# Side-chain swaps in a nanobody against a copper-binding protein

The target is a four-helix bundle copper-binding protein from the Terrabacteria group.

Target sequence: MSVTAKMLATRPVAVGQADREALVSCLDQVLECAQACTVCADACLAEEQVAELRRCIRTDLNCADVCHATARVLSRFTGEDADLVRDVLETCATVCLACGAECERHASMHEHCAVCAEACRNCADACQALLATLA

Starting nanobody, numbered sequentially along the chain: QVKLEESGGGLVQAGRSLRLSCAASEHISHYLYVGWFRQAPGKERESVAVIHTVRSRTSYADSVKGRFTISRDNAKKTLYLQMNSLKPEDTAVYYCAAFLPDDEEFASWGQGTQVTVSS

Backbone model:
């Protein structure tokens, strides 16, 4: 069980049981995606083909920033303001899909882009799964 | 890149129904938009029905509203188009497409399935 899961299970105000599992999963994936995008942007800068990777670098950085902000918002989610949290998740999922696609364009040439693309897809999946619980 | 394969086309009398399927090699939710497009002989390809996958919202061409319904089954990696009350003007090759934000240039397209509506 992750520290995220333990913290959300022990705080005095909680979401419902089913929502908590999706929330923990989404938080873990969002943080992992933020880290993957951060590393991938820097890895792209170190490539000889860096000029061809400018869009990928910017997209990675934007995705990392959105994922970090999303993690902070989700860490405070207790069930209140679900409409606002839905908007945040929709934005995060959209950015992760765009970043995943951009990284995938470079995945055959740069393995770090392949790894990042998968992390972005997993994050988008987790955001969409959490969104489904907020209906 | 996702591979898309349409099925379910054929010859049908006006007023009847047909259901198209599109099988995807990857999860269609990994694309921001998934949808059905069509192209009649001598005409430009047009949007028929599209799902925004993140927001789960649908849009339809005016000519098919109320008659066609797009749906998806994420577990089966399949997109559907239910076409009711078919008209001769619905005759076209129907394409399934998946694409990412801002640019149809990066769209993945199926090879298409022919729908012919006889009067």
């Amino acid at each position: 069980m992750s520290v995220t899961a333990k913290m959300l299970a022990t705080r005095p105000v909680a979401v419902g049981q089913a929502d908590r599992e999706a929330l923990v999963s989404c938080l873990d994936q969002v943080l992992e995606c933020a880290q993957a995008c951060t590393v991938c942007a820097d890895a792209c800068l170190a490539e000889e083909q860096v000029a061809e990777l400018r869009r990928c670098i910017r997209t990675d950085l934007n995705c990392a920033d959105v994922c970090h902000a999303t993690a902070r918002v989700l860490s405070r989610f207790t069930g209140e303001d679900a409409d606002l949290v839905r908007d945040v998740l929709e934005t995060c999922a959209t950015v992760c899909l765009a970043c995943g696609a951009e990284c995938e364009r470079h995945a055959s040439m740069h393995e770090h882009c392949a790894v990042c693309a998968e992390a972005c897809r997993n994050c988008a999946d987790a955001c969409q799964a959490l969104l489904a619980t907020l209906a | 890149q996702v591979k898309l394969e349409e099925s379910g086309g054929g010859l049908v009398q006006a007023g009847r129904s047909l259901r198209l399927s599109c099988a995807a090699s990857e999860h269609i939710s990994h694309y921001l938009y998934v949808g059905w497009f069509r192209q009649a002989p001598g005409k430009e390809r047009e949007s028929v029905a599209v799902i925004h996958t993140v927001r789960s919202r649908t849009s339809y061409a005016d000519s098919v509203k109320g008659r066609f319904t797009i749906s998806r089954d994420n577990a089966k990696k399949t997109l559907y188009l239910q076409m009711n009350s078919l008209k001769p003007e619905d005759t076209a090759v129907y394409y399934c497409a998946a694409f990412l934000p801002d640019d149809e240039e990066f769209a993945s397209w199926g090879q298409g399935t022919q729908v012919t509506v006889s009067s």

None of these binders was made or tested; structures and binding effects alike are predictions.

1. Q: What would you expect from swapping the binder's Leu32 to Tyr and Arg55 to His? A: Expect weaker binding, so the start remains the working design. There, Leu32 in the CDR1 loop rests on target Thr94, and binder Arg55 in CDR2 forms a salt bridge with target Glu90. The variant cannot be placed reliably, but a shorter, mostly neutral histidine would probably give up that charge pair.

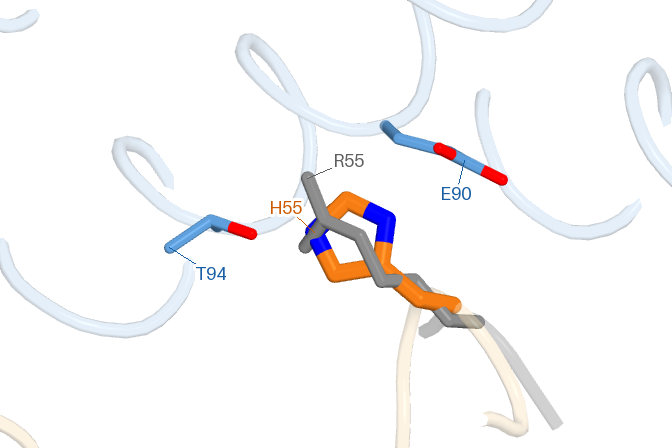
Binder Arg55 to His near target Glu90 and Thr94, with the old side chain gray, the new one orange and target residues blue. The close-ups each come from a single predicted structure, whose polar contacts are dashed; the text follows the consensus of the predictions, so the two can differ.

2. Q: Is the variant with Ser29 to Ile, Leu32 to Val, Thr53 to Tyr and Val54 to Asn a stronger binder than the working design? A: No, it is predicted to be far weaker. Binder Val54 lies against target Glu90 and Ala93, where polar asparagine may fit poorly. With four swaps and no trustworthy model of the complex, the cause stays open.

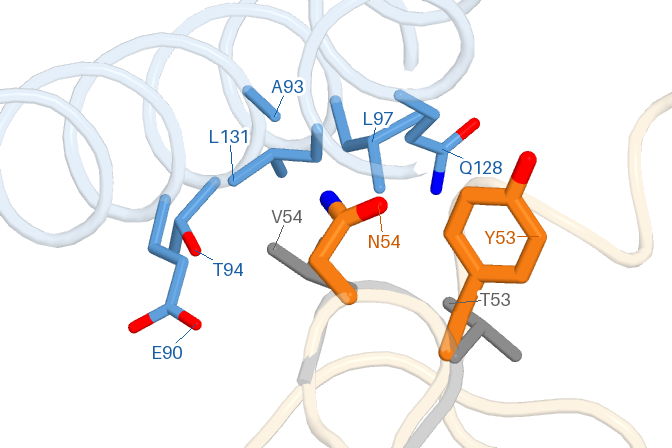
Val54 to Asn and Thr53 to Tyr, overlaid on the earlier pose, near target Glu90, Ala93 and Gln128.

3. Q: Should we expect Asp103 to Tyr to leave binding intact, or change it? A: Expect a change for the better, and the swap joins the working design. The aspartate, in CDR3, has no steady partner. Tyrosine hydrogen-bonds to target Arg55 and Glu102 and lies against both, along with Ala98, Ala101 and Arg105. Its ring plausibly covers the surface that small alanines leave open while still offering a polar tip. Nearby, binder Glu105 gains a salt bridge to target Arg105.

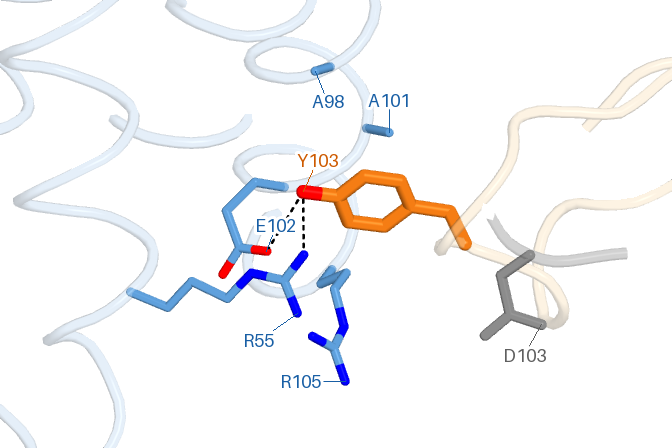
Asp103 to Tyr, with the old binder overlaid on the new pose, near target Arg55, Ala101 and Glu102.

4. Q: What would you expect from His30 to Phe in CDR1? A: Expect much weaker binding, so histidine stays. It leans on target Arg121 and hydrogen-bonds to Asp125. Phenylalanine cannot make that bond, which may matter with the loop's present sequence, though the variant has no dependable placement to confirm it.

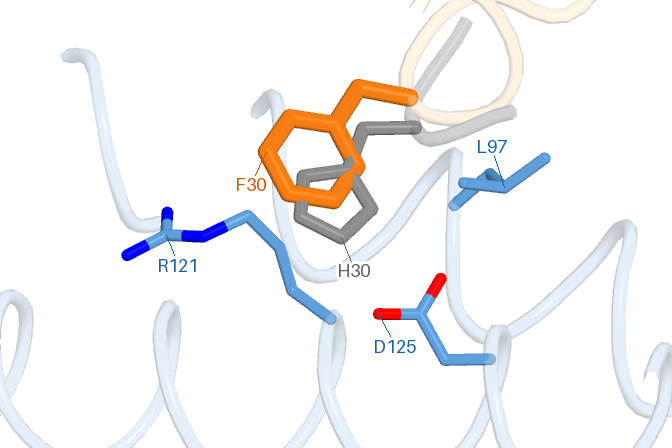
His30 to Phe near target Leu97, Arg121 and Asp125.

5. Q: Does swapping the binder's Val54 to Phe and Arg55 to Lys make it stronger? A: No, predicted binding is far weaker. Both original residues sit against target Glu90, and the valine also meets Ala93. The new contacts are uncertain. Phenylalanine may be too bulky, and lysine keeps the charge but lacks arginine's broad, flat hydrogen-bonding group.

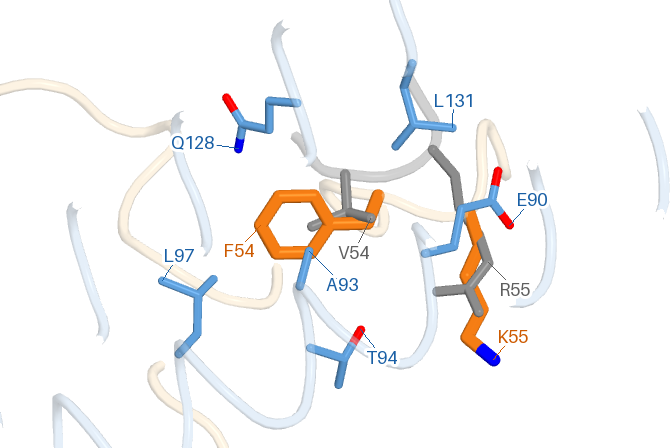
Binder Val54 to Phe and Arg55 to Lys near target Glu90, Ala93 and Thr94.

6. Q: Should Thr53 to Val in CDR2 preserve binding, or alter it? A: The prediction is a change for the worse, so threonine stays. Either residue only grazes target Gln128, so the cost seems indirect. Binder Ser29 loses its backbone hydrogen bond to Gln128, and binder Tyr103 loses its contact with target Ala101 and its bond to Glu102.

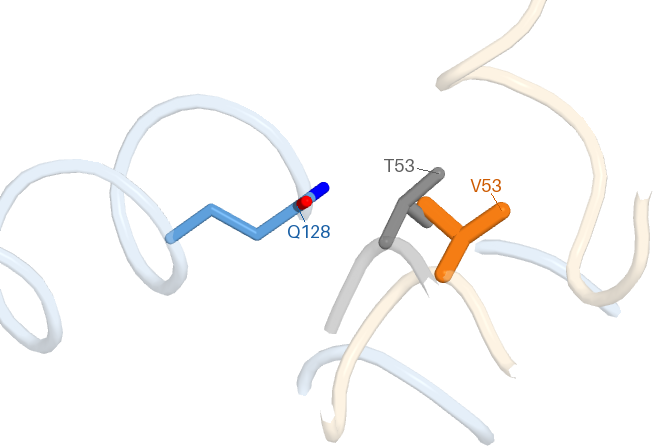
Thr53 to Val beside target Gln128.

7. Q: What would you expect from Leu100 to Val and Tyr103 to Lys in CDR3? A: Expect a large loss of binding. Binder Leu100 only brushes target Leu97 and Ala101, whereas Tyr103 is well engaged. Lysine would remove the ring and bring positive charge near target Arg55 and Arg105. That is a plausible cause, but no reliable complex emerges to check it.

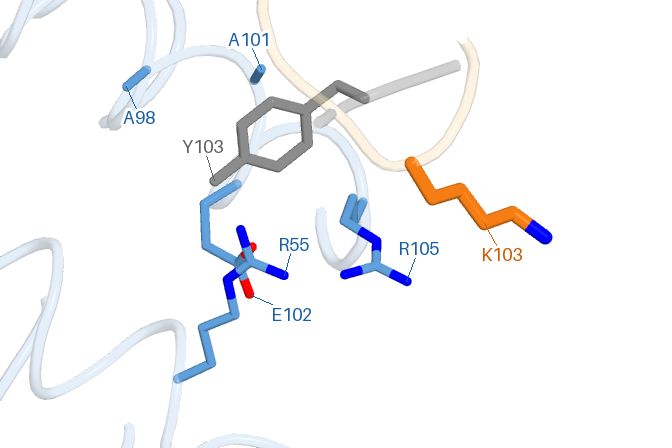
Tyr103 to Lys, overlaid on the earlier pose, near target Arg55, Glu102 and Arg105.

8. Q: Is the binder stronger with Leu32 to Ile, Thr53 to Gly, Leu100 to Pro and Tyr103 to Phe? A: No, it is computed to be much weaker. Phenylalanine lacks the hydroxyl that binder Tyr103 can offer target Arg55 and Glu102, while glycine loosens a backbone and proline restricts one. The variant's position is unresolved, and these effects cannot be separated.

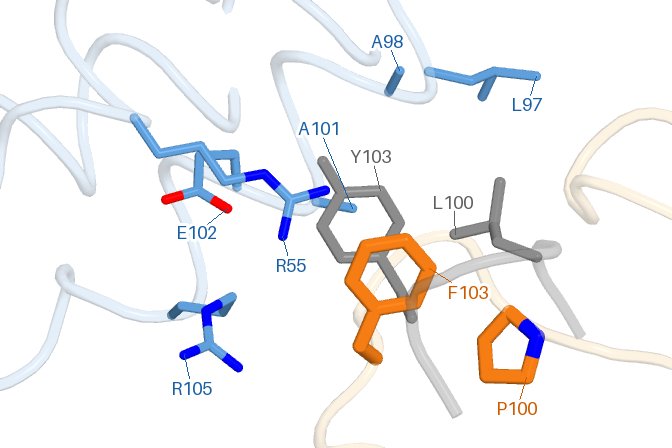
Tyr103 to Phe and Leu100 to Pro near target Arg55, Leu97 and Glu102.

9. Q: Should we expect Ser29 to Arg, His30 to Phe, Thr53 to Val and Leu100 to Ile to leave binding intact, or change it? A: Expect a large change for the better, and all four are carried forward. Binder Arg29 trades serine's backbone bond to target Gln128 for salt bridges with Glu104 and Glu118 and a backbone bond to Arg121. Binder Phe30 gives up target Asp125 and settles over Leu97, Gly100, Ala101, Glu104, Ala117 and Arg121. The binder's Val53 and Ile100 touch only lightly. The swaps at 30 and 53 each hurt alone, so context matters. Perhaps Arg29 holds the loop where the ring can reach this patch, though no variant isolates that.

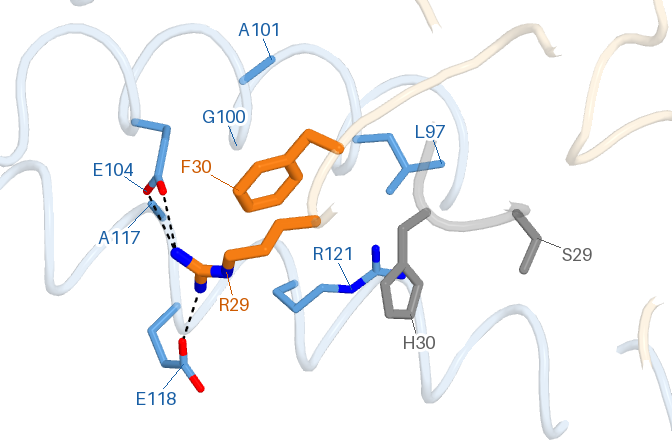
His30 to Phe and Ser29 to Arg, with the old binder overlaid on the new pose, near target Gly100, Glu104 and Glu118.

10. Q: What would you expect from Phe30 to His and Tyr103 to Asp? A: Expect far weaker binding, so both rings stay. Binder His30 touches and hydrogen-bonds to target Arg121 but leaves the rest of the patch, and binder Asp103 makes only a salt bridge with target Arg105. Binder Arg29 shifts from target Glu104 toward Asn122 and Asp125. The new polar links apparently cannot replace the lost packing.

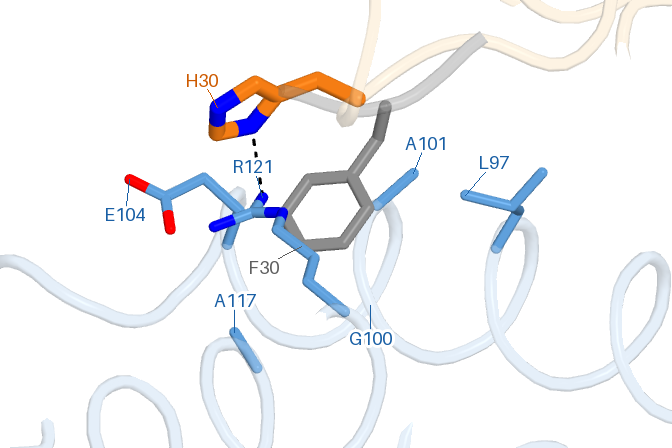
Phe30 to His near target Leu97, Glu104 and Arg121.

11. Q: Is the variant with Phe30 to Tyr and Asp102 to Gln stronger than the working design? A: No, it is modelled as weaker. Binder Tyr30 hydrogen-bonds to target Glu104 but no longer covers Leu97, Ala117 or Arg121. Binder Gln102 bonds to target Arg55, which the aspartate only skims, and makes a backbone bond to Arg105, while binder Tyr103 stops resting on that Arg55. Again, added hydrogen bonds seem not to repay lost ring contact.

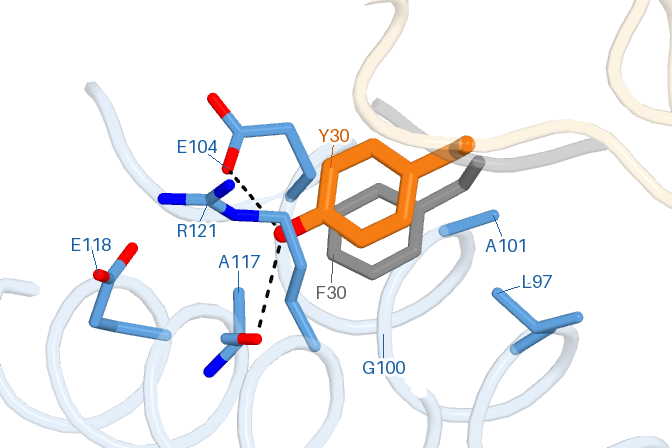
Phe30 to Tyr near target Leu97, Glu104 and Ala117.

12. Q: Should Phe30 to Tyr, Leu32 to Arg, Val53 to Thr and Asp102 to Ser leave binding as it is? A: They change it, greatly for the worse, by prediction. Binder Leu32 sits on target Thr94 and Leu97, a largely nonpolar spot with no acid to pair with arginine. Tyr30 may add to the cost, but without a credible bound structure both explanations are conjecture.

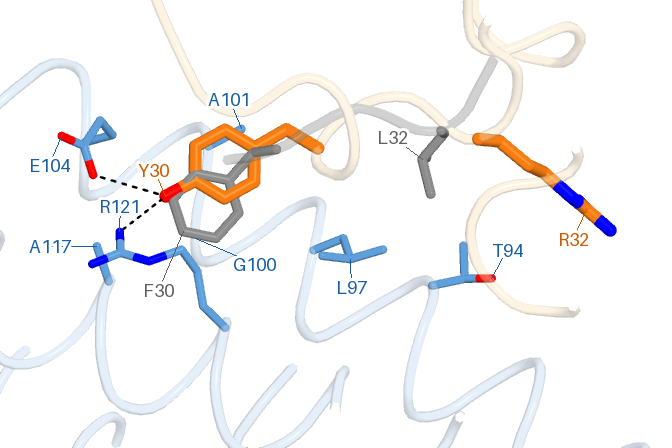
Phe30 to Tyr and Leu32 to Arg near target Thr94, Leu97 and Glu104.

13. Q: What would you expect from Glu105 to Tyr and Phe106 to Gly in CDR3? A: Expect stronger binding, and both swaps enter the working design. Binder Glu105 has had no steady partner since step 9. Tyrosine there takes over from Phe106 in lying against target Arg105, while Gly106 makes no lasting contact. The ring may meet the flat arginine group better from this position. Binder Phe30 also extends its contact to target Cys120.

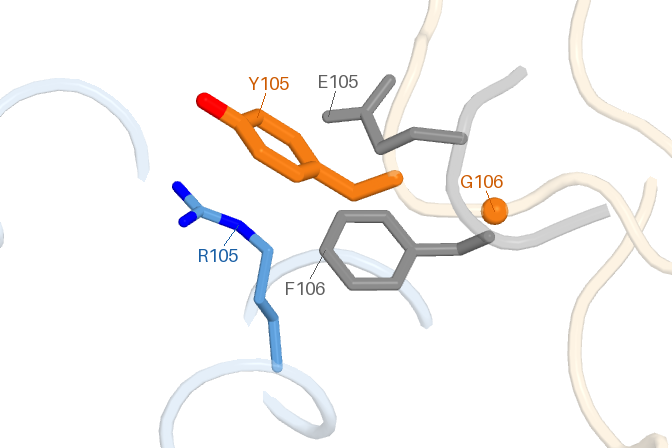
Binder Glu105 to Tyr and Phe106 to Gly beside target Arg105.

14. Q: Do Ile28 to Leu, Thr58 to Ala, Tyr103 to Asp and Tyr105 to Glu give a stronger binder? A: No, the prediction is weaker. Binder positions 28 and 58 have no stable target contact before or after. Both new acids form salt bridges with target Arg105, but the tyrosines' contacts with target Arg55, Ala101, Glu102 and Arg105 go. Matching charge appears to be worth less here than covering surface.

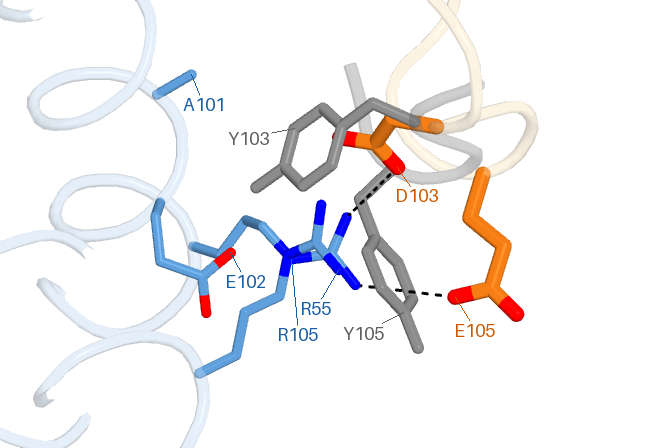
Binder Tyr103 to Asp and Tyr105 to Glu near target Arg55, Glu102 and Arg105.

15. Q: Should we expect the binder swaps Arg29 to Ile, Arg55 to Lys, Ile100 to Asn and Tyr103 to Asp to leave binding intact, or change it? A: Expect a steep change for the worse. Isoleucine cannot keep Arg29's salt bridges to target Glu104 and Glu118, and the binder's partners for target Glu90 and Glu102 change too. All three loops may suffer, although the modelled complex is too uncertain to show how.

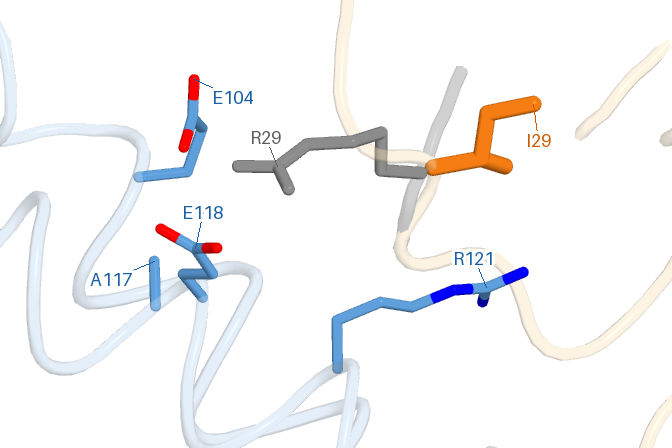
Arg29 to Ile near target Glu104, Glu118 and Arg121.

16. Q: What would you expect from Tyr103 to Leu? A: Expect weaker binding, so tyrosine stays. Leucine still rests on target Arg55, but loses the contact with Ala101 and the hydrogen bonds to Glu102 and its backbone. Nonpolar bulk alone seems insufficient where tyrosine offers both reach and a hydroxyl.

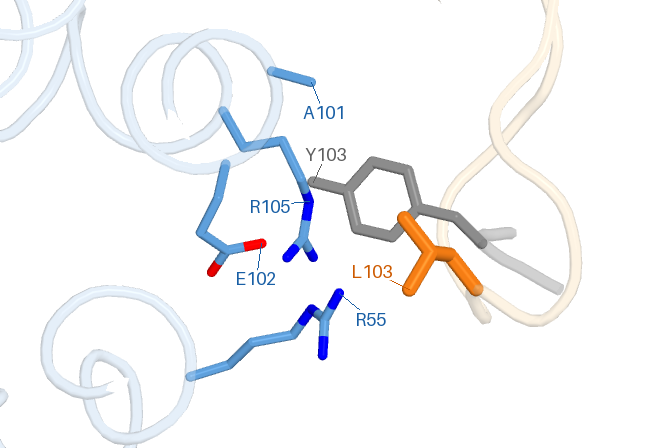
Tyr103 to Leu near target Arg55, Ala101 and Glu102.

The best design overall comes from step 13. It has a confidently modelled interface and is predicted to bind far better than the start. It carries Ser29 to Arg, His30 to Phe, Thr53 to Val, Leu100 to Ile, Asp103 to Tyr, Glu105 to Tyr and Phe106 to Gly.

Final sequence: QVKLEESGGGLVQAGRSLRLSCAASEHIRFYLYVGWFRQAPGKERESVAVIHVVRSRTSYADSVKGRFTISRDNAKKTLYLQMNSLKPEDTAVYYCAAFIPDYEYGASWGQGTQVTVSS

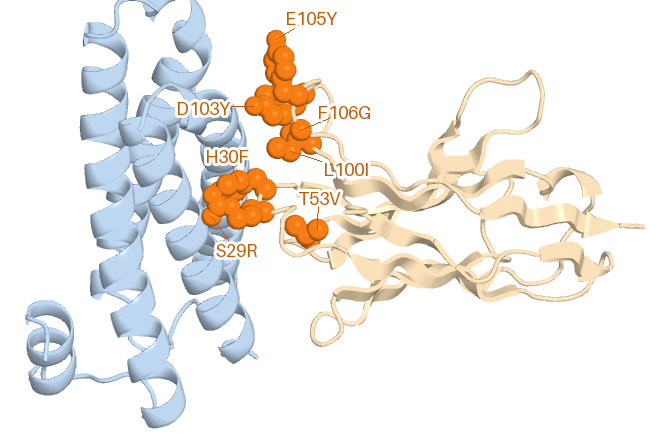
The whole final complex, with the target pale blue, the binder pale orange and side chains that differ from the start as orange spheres.

What does this target want from a binder? The predictions favor aromatic rings laid on its helices, supported by arginines that reach its glutamates. In CDR1, that means Phe30 over the small and nonpolar residues around target Gly100, together with Arg29 pairing with target Glu104 and Glu118, and Leu32 on target Thr94 and Leu97. In CDR2, they favor compact Val54 and charged Arg55 at target Glu90, while Val53 makes a backbone hydrogen bond with target Gln128. In CDR3, they favor Tyr103 spanning target Arg55, Ala101 and Glu102, and Tyr105, accompanied by Gly106, against target Arg105.

The predictions disfavor trading these rings for extra salt bridges or hydrogen bonds, and introducing Phe30 without its accompanying swaps. Every variant that alters binder Leu32, Val54 or Arg55 also fares worse, although none of those positions is changed alone.